The surface covered by the binder was a largely helical patch of Rap guanine nucleotide exchange factor 1 (epac-1) from Caenorhabditis elegans, where exposed leucines lay beside a run of acidic side chains. The binder was a helical miniprotein of 100 residues. All structures, and all gains, losses and ties in binding, were computed rather than measured.

Target sequence: CGYSVMAGKAEKILEYVLETRIDALGDDISELDVFVEDFILTHDAFMPDNTVCNFLKSYYFRTPYRATRDSITDSCTEEVRCKRRVVQFVYVWCSLLRVNFFLNPVTNSFVEELFCHVIDDRKRLGGMEDILTRIGSIR

Starting binder sequence: DPFKLLRKARQYLSEGQHDRALDVLEKALSIDPDDPYVWYIMGWVYRKMGDLEKAAEHFERAVELAPDDELYLKFLARVYEELGRKEEAEKLYERARELE

Structure prediction before any mutation:
Amino acid sequence: CGYSVMAGKAEKILEYVLETRIDALGDDISELDVFVEDFILTHDAFMPDNTVCNFLKSYYFRTPYRATRDSITDSCTEEVRCKRRVVQFVYVWCSLLRVNFFLNPVTNSFVEELFCHVIDDRKRLGGMEDILTRIGSIR
Amino acid sequence: DPFKLLRKARQYLSEGQHDRALDVLEKALSIDPDDPYVWYIMGWVYRKMGDLEKAAEHFERAVELAPDDELYLKFLARVYEELGRKEEAEKLYERARELE
């Protein structure tokens, strides 16, 4: 059955963006590539804003398990990495859409929700300081 | 309403209707010809269409209107690279780095 390839493809594309393109970007938006720009500017046709936000929330709360070969510290580092990827993606998203990002109640609400999650997670996770700074600069 | 026009342009872009997106963006420019964001989006559309010369022209206007916008400088620099204008691209990247 070929009818569901587009739906599965959208989530795989966003996951790829988070794990490869966003992760490689670092702190400087100047390294942004065409693939990420295309996704952000055109995703509405195949992945509505609320679907993107729901996936990002799910990804933000991932707790990767690596118990057999890694310390608990490594597990916490990977958890923070997932959170960093989401916040960085949202930073790029609002940077490209500017005022239109904030005039959209779905994406505007999501930023506020994400900010609250970052504040809560800072209470239990080390390494969240740069993430808190980044999400705060969006607001 | 320029925000409504911009939203409509994005809908056309998501549908691959570049010419219709440009028509709507032209209307947005008729309302506010000094909005660097509209010039920037038009530059991006022309780049997607493969018209690098027109992309450069529109990004140049965005940079002229917002000369301290790091993002617009980088978009213009990248188009200059694609056009083979490497020295001009490097000058723009340098300006962008100086802005943070």
């Amino acid at each position: 059955c070929g009818y569901s390839v587009m739906a599965g493809k959208a989530e795989k594309i966003l996951e790829y963006v988070l794990e490869t393109r966003i992760d490689a970007l670092g702190d400087d938006i100047s390294e942004l590539d065409v693939f990420v720009e295309d996704f952000i500017l055109t995703h509405d046709a195949f992945m509505p804003d609320n679907t993107v936000c729901n996936f990002l929330k799910s990804y933000y709360f991932r707790t990767p398990y690596r118990a057999t070969r890694d310390s608990i510290t490594d597990s916490c580092t990977e958890e923070v990495r997932c959170k960093r990827r989401v916040v960085q993606f949202v930073y790029v998203w609002c940077s490209l859409l500017r005022v239109n990002f904030f005039l959209n109640p779905v994406t505007n609400s999501f930023v506020e929700e994400l900010f609250c999650h970052v504040i809560d997670d800072r209470k239990r996770l080390g390494g969240m300081e740069d993430i808190l700074t980044r999400i705060g600069s969006i607001r | 309403d320029p925000f409504k026009l911009l939203r409509k342009a994005r809908q056309y872009l998501s549908e691959g209707q570049h010419d219709r997106a440009l028509d709507v963006l032209e209307k947005a420019l008729s309302i506010d010809p000094d909005d660097p964001y509209v010039w920037y989006i038009m530059g991006w559309v022309y780049r997607k269409m493969g018209d690098l010369e027109k992309a450069a022209e529109h990004f140049e206007r965005a940079v002229e209107l917002a000369p301290d916008d790091e993002l617009y400088l980088k978009f213009l620099a990248r188009v200059y690279e694609e056009l083979g204008r490497k020295e001009e691209a490097e000058k723009l990247y340098e300006r962008a780095r100086e802005l943070e």

Initially, binder helix 1 lay against target Thr42, Ala45, Leu97 and Leu103. Helix 3 spanned the target from Asp38 and Leu41 to Leu96 and Arg98, while helix 5 reached target Ser30, Glu37 and Leu96. Each candidate was made by mutating the running best binder.

## Candidate 1: Y72D

Binder Tyr72, in helix 5, only grazed target Arg98. The predicted affinity of the Y72D variant was lower than that of the starting design, which was retained. No reliable pose emerged, so contacts could not explain the loss.

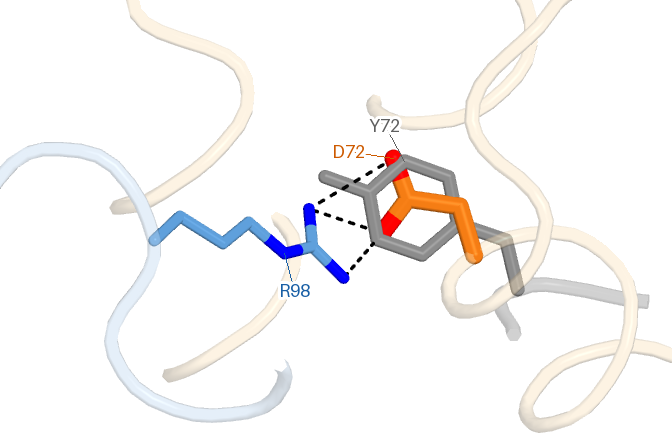
Y72D near target Arg98, with the old side chain in gray, the new one in orange and the target in blue. In every panel, a dashed line is a polar contact in that particular model; a bond that most other predictions lack is treated as absent in the text.

## Candidate 2: Q11R/I41F

Neither Gln11 in binder helix 1 nor Ile41 in helix 3 touched the target consistently. The Q11R/I41F mutant was computationally classed as strongly affinity-reducing and was discarded. Its placement was uncertain, and neither mutation could be blamed individually.

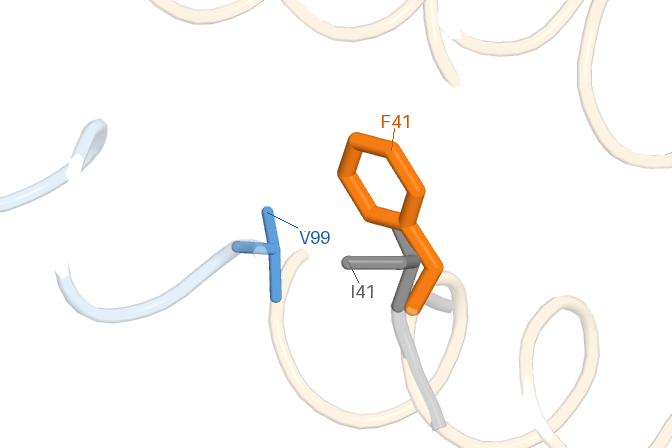
I41F near target Val99, with the old binder superimposed on the new pose.

## Candidate 3: K48R

Binder Lys48, in helix 3, formed a salt bridge with target Asp38. Adding K48R was expected to make binding much tighter, and this candidate became the running best. Arginine kept the bridge, and binder Trp44 gained a hydrogen bond to target Glu37. The longer side chain may have allowed helix 3 to settle differently in this background.

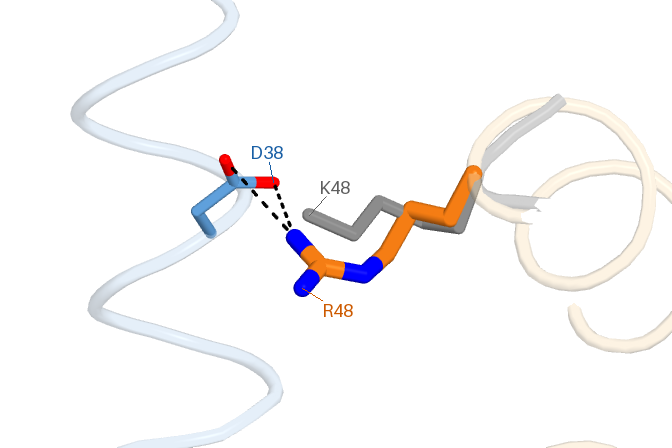
K48R beside target Asp38.

## Candidate 4: S14L

Binder Ser14, in helix 1, rested against target Thr42 and Ala45 and hydrogen-bonded to the backbone of the former. The prediction marked S14L as sharply affinity-reducing, so serine stayed. No dependable pose was found, but leucine was plausibly too bulky for a site so near the target backbone.

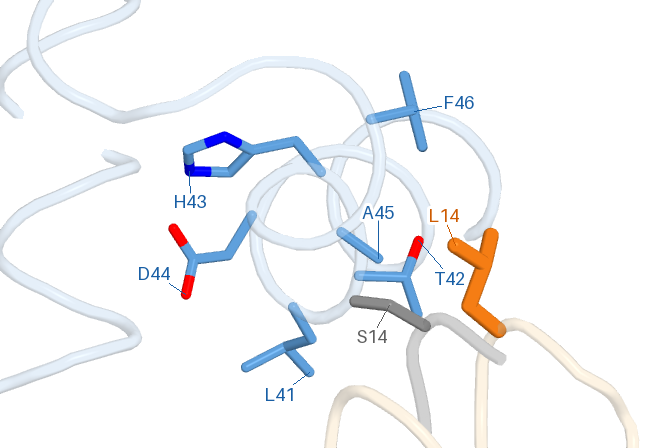
S14L beside the target stretch from Leu41 to Phe46.

## Candidate 5: I41F/R48K/F75W

Binder Ile41 brushed target Leu41, binder Arg48 paired with target Asp38, and Phe75 in binder helix 5 lay against target Leu32, Glu37 and Leu96. Once I41F/R48K/F75W was made, the binder was predicted to grip far more loosely than the running best, which stood. The complex could not be modelled with confidence. Crowding by tryptophan or loss of the arginine might have contributed, but their effects were not separated.

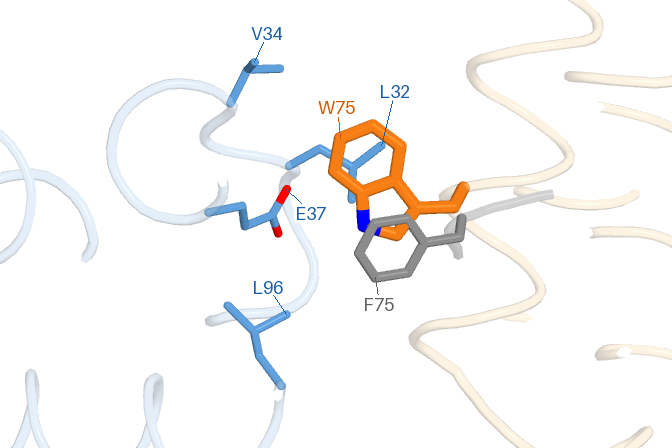
F75W among target Leu32, Val34, Glu37 and Leu96.

## Candidate 6: I41F

Binder Ile41, with its marginal contact to target Leu41, was next mutated alone. I41F gave a predicted gain in affinity and was carried forward. The phenylalanine and binder Leu13 both packed against target Leu41, and binder Tyr37 gained a hydrogen bond to the backbone of target Leu97. Binder Trp44 exchanged its contacts with target Glu37 and Asp38 for packing against Leu96, while binder Ser14 lost its hydrogen bond. Better burial of the target's leucines probably outweighed the polar losses. A useful mutation had thus been hidden in two unfavorable combinations.

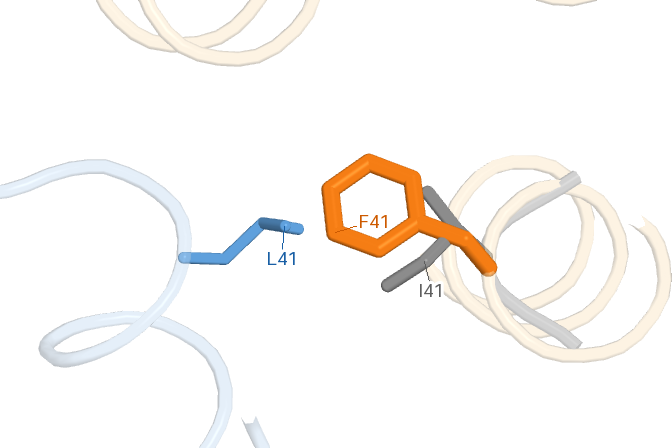
I41F beside target Leu41.

## Candidate 7: L13H/R78M

Leu13 in binder helix 1 contacted target Leu41, while Arg78 in binder helix 5 leaned on target Leu32 and formed a salt bridge with Glu37. The modelled affinity of L13H/R78M fell far below that of the running best, and the pair was dropped. No trustworthy pose resulted. Histidine would bring polarity to a hydrophobic contact and methionine could not keep the salt bridge, so either might have been responsible.

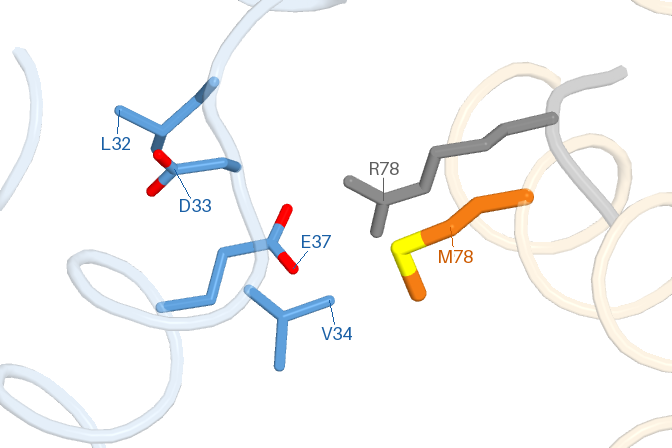
R78M near target Leu32, Asp33, Val34 and Glu37.

## Candidate 8: F41Y/R48K

In binder helix 3, Phe41 covered target Leu41, and Arg48 was bridged to target Asp38. The F41Y/R48K mutant was classed by prediction as strongly affinity-reducing and was not kept. Both contacts nevertheless survived, while binder Arg10 traded a hydrogen bond to the backbone of target Ile40 for a salt bridge with target Asp49. Placing a hydroxyl beside leucine may have been costly, although the contacts did not settle the cause.

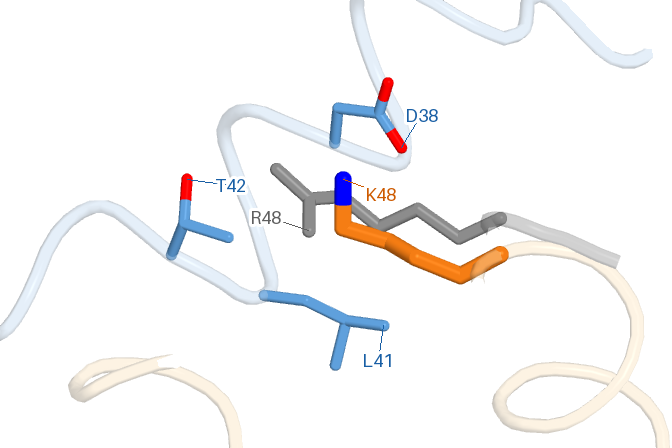
R48K near target Asp38, Leu41 and Thr42.

## Candidate 9: R7K/R48K

Arg7 in binder helix 1 skimmed target Asp49 and Asn104, and binder Arg48 still paired with target Asp38. Adding R7K/R48K was expected to tighten binding slightly, and both mutations entered the running best. Binder Lys7 had no stable partner, and Lys48 lay against target Leu41 and Thr42 without the salt bridge. Binder Ser14 gained a hydrogen bond to the backbone of target Ala45, and binder Arg47 reached target Val34. The earlier advantage of arginine at position 48 therefore seemed to depend on the surrounding sequence.

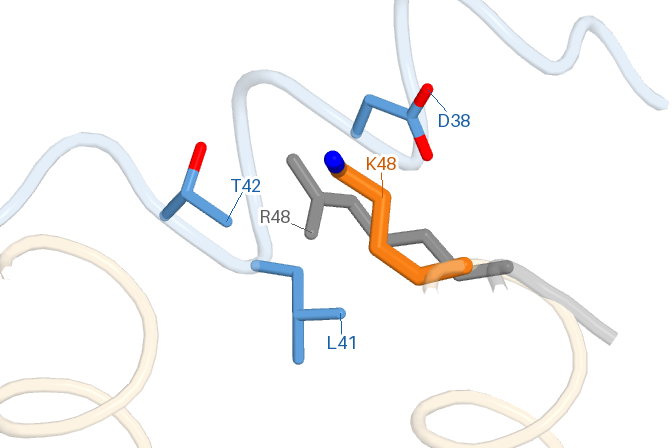
R48K with target Asp38, Leu41 and Thr42.

## Candidate 10: K7R/Q11K

In binder helix 1, Lys7 lacked a steady contact and Gln11 scarcely reached target Asp44. The prediction marked K7R/Q11K as roughly affinity-neutral, leaving the running best in place. Neither new side chain engaged the target more than its predecessor, which probably explained the tie despite small packing shifts elsewhere.

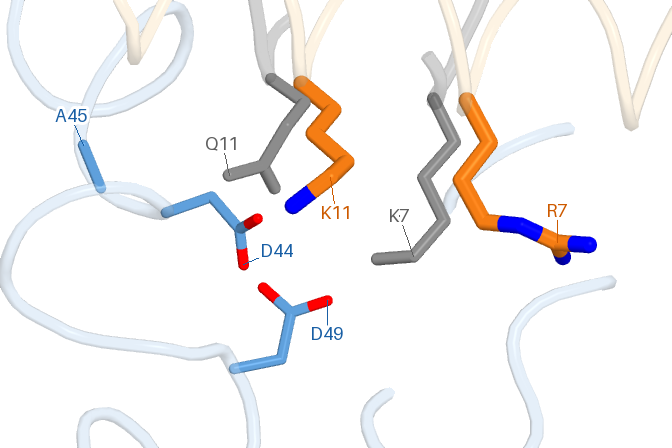
K7R/Q11K near target Asp44, Ala45 and Asp49.

## Candidate 11: Y40W

Binder Tyr40, in helix 3, hydrogen-bonded to the backbone of target Leu96. Once Y40W was made, the binder was predicted to hold about as tightly as the running best, and tyrosine was retained. Tryptophan packed against target Leu41 and Leu96, but binder Arg10 and Ser14 lost hydrogen bonds to the target backbone, and binder Leu13 left target Leu41. Gains and losses apparently cancelled.

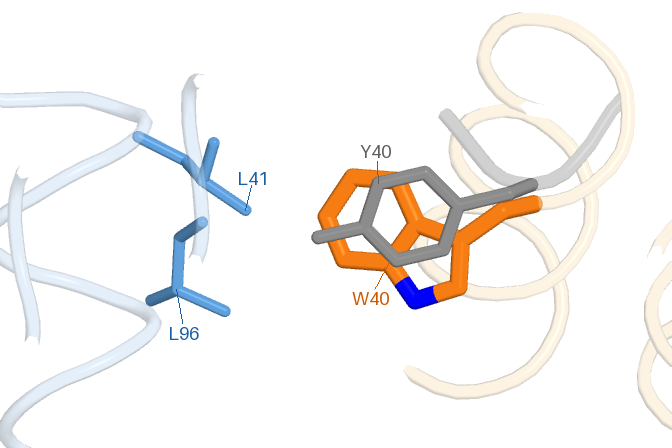
Y40W beside target Leu41 and Leu96.

## Candidate 12: S14G

Binder Ser14 sat against target Thr42 and Ala45, hydrogen-bonding to the backbone of the latter. S14G yielded a predicted affinity gain and was adopted. Glycine itself made little contact, but binder Arg10 gained packing and a backbone hydrogen bond with target Leu41, and binder Gln11 settled onto target Ala45. Although glycine usually destabilizes helices, removing the side chain may have let helix 1 approach more closely, consistent with the result for leucine.

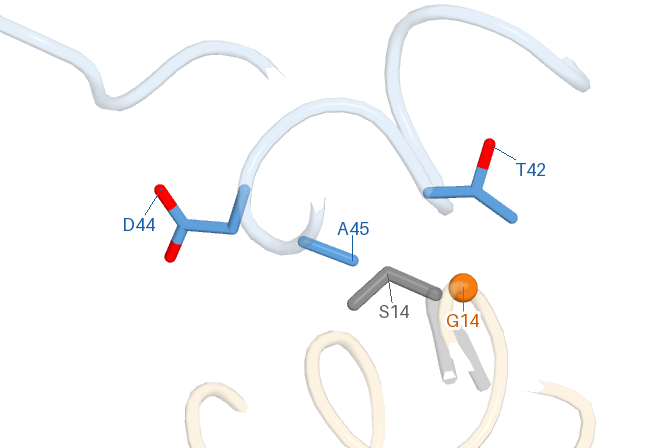
S14G near target Thr42, Asp44 and Ala45.

## Candidate 13: K7R/G14S/F75L

Binder Lys7 now formed salt bridges with target Asp44 and Asp49. Binder Gly14 grazed target Thr42 and Ala45, and binder Phe75 covered target Leu32, Glu37 and Leu96. The computed affinity of K7R/G14S/F75L was far lower than that of the running best, which was kept. Arginine lost both bridges, serine touched target Thr42, and leucine retained only target Leu32. Binder Lys48 regained its bridge to target Asp38, apparently too little to offset thinner contacts on helices 1 and 5.

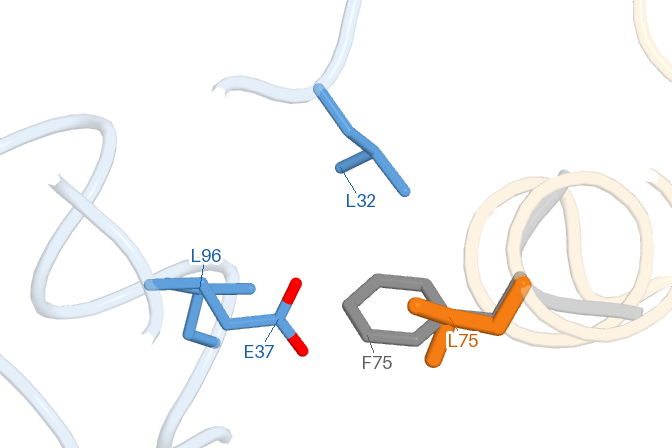
F75L among target Leu32, Glu37 and Leu96.

## Candidate 14: L6N

Binder Leu6, in helix 1, made only glancing contact with target Asn100. The L6N mutant was computationally classed as about affinity-neutral and was not carried forward. Asparagine packed against that residue, while binder Arg10 gained contact with target Leu97 but lost hydrogen bonds to target Ile40, Leu41 and His43, perhaps an even exchange.

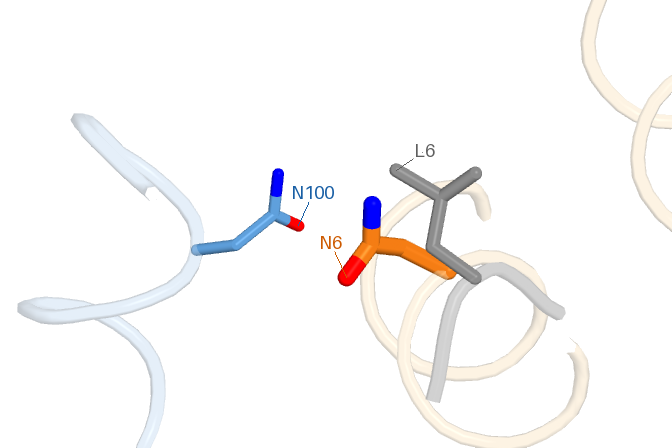
L6N beside target Asn100.

## Candidate 15: K7R/G14S/R47K

Binder Lys7 bridged target Asp44 and Asp49, binder Gly14 lay lightly on target Thr42 and Ala45, and Arg47 in binder helix 3 contacted target Val34. Adding K7R/G14S/R47K was expected to make binding much weaker, so the running best stood. The bridges at position 7 disappeared, serine rested on target Ala45, and binder Lys47 found no steady partner. Binder Arg10, Gln11 and Leu13 also lost packing. Because candidate 13 shared K7R/G14S, a displaced helix 1 was a plausible common cause, though the pair was never tested alone.

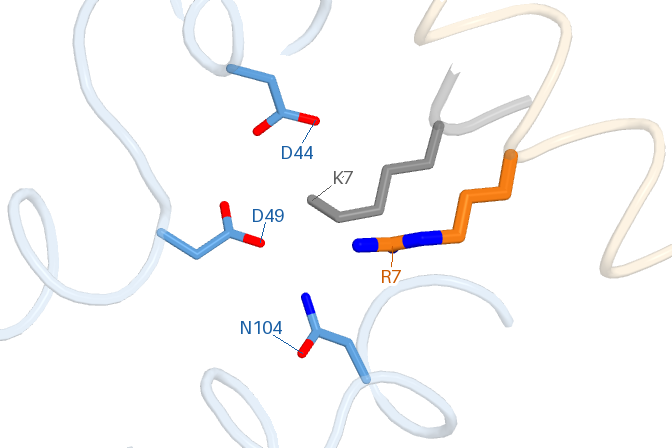
K7R near target Asp44, Asp49 and Asn104.

## The resulting interface

The best design overall was candidate 12, which carried R7K/S14G/I41F relative to the start and was predicted to bind far more tightly, with a confidently modelled interface.

Final binder sequence: DPFKLLKKARQYLGEGQHDRALDVLEKALSIDPDDPYVWYFMGWVYRKMGDLEKAAEHFERAVELAPDDELYLKFLARVYEELGRKEEAEKLYERARELE

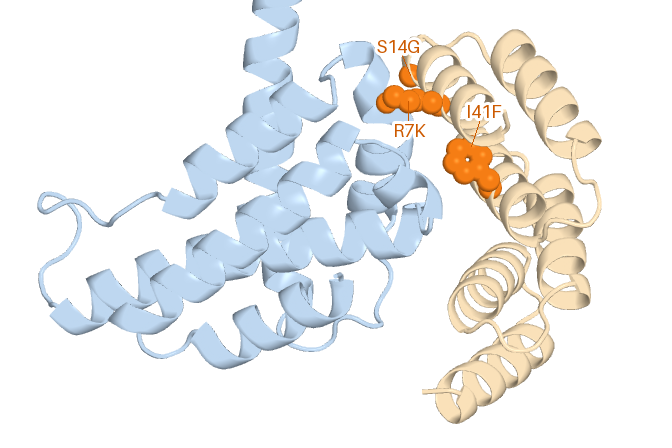
The final complex, with the target in pale blue, the binder in pale orange and side chains that differ from the start as orange spheres.

The predictions favored a hydrophobic center, with binder Leu13, Phe41, Trp44 and Val45 around target Leu41, and binder Trp44, Leu71 and Phe75 over target Leu96. Binder Arg10, Tyr37 and Tyr40 supplied hydrogen bonds to the target backbone, and glycine was preferred at position 14. Complementary charges lined the rim: binder Lys7 met target Asp44 and Asp49, binder Arg78 met target Glu37, and binder Asp69 met target Arg98. Position 48 accepted lysine or arginine according to context.

The predictions disfavored bulky leucine at binder position 14 and aspartate at 72. Resizing binder Phe75, adding polarity at 13 or 41, and removing the charge at 78 also appeared best avoided, although that evidence came only from combined mutations.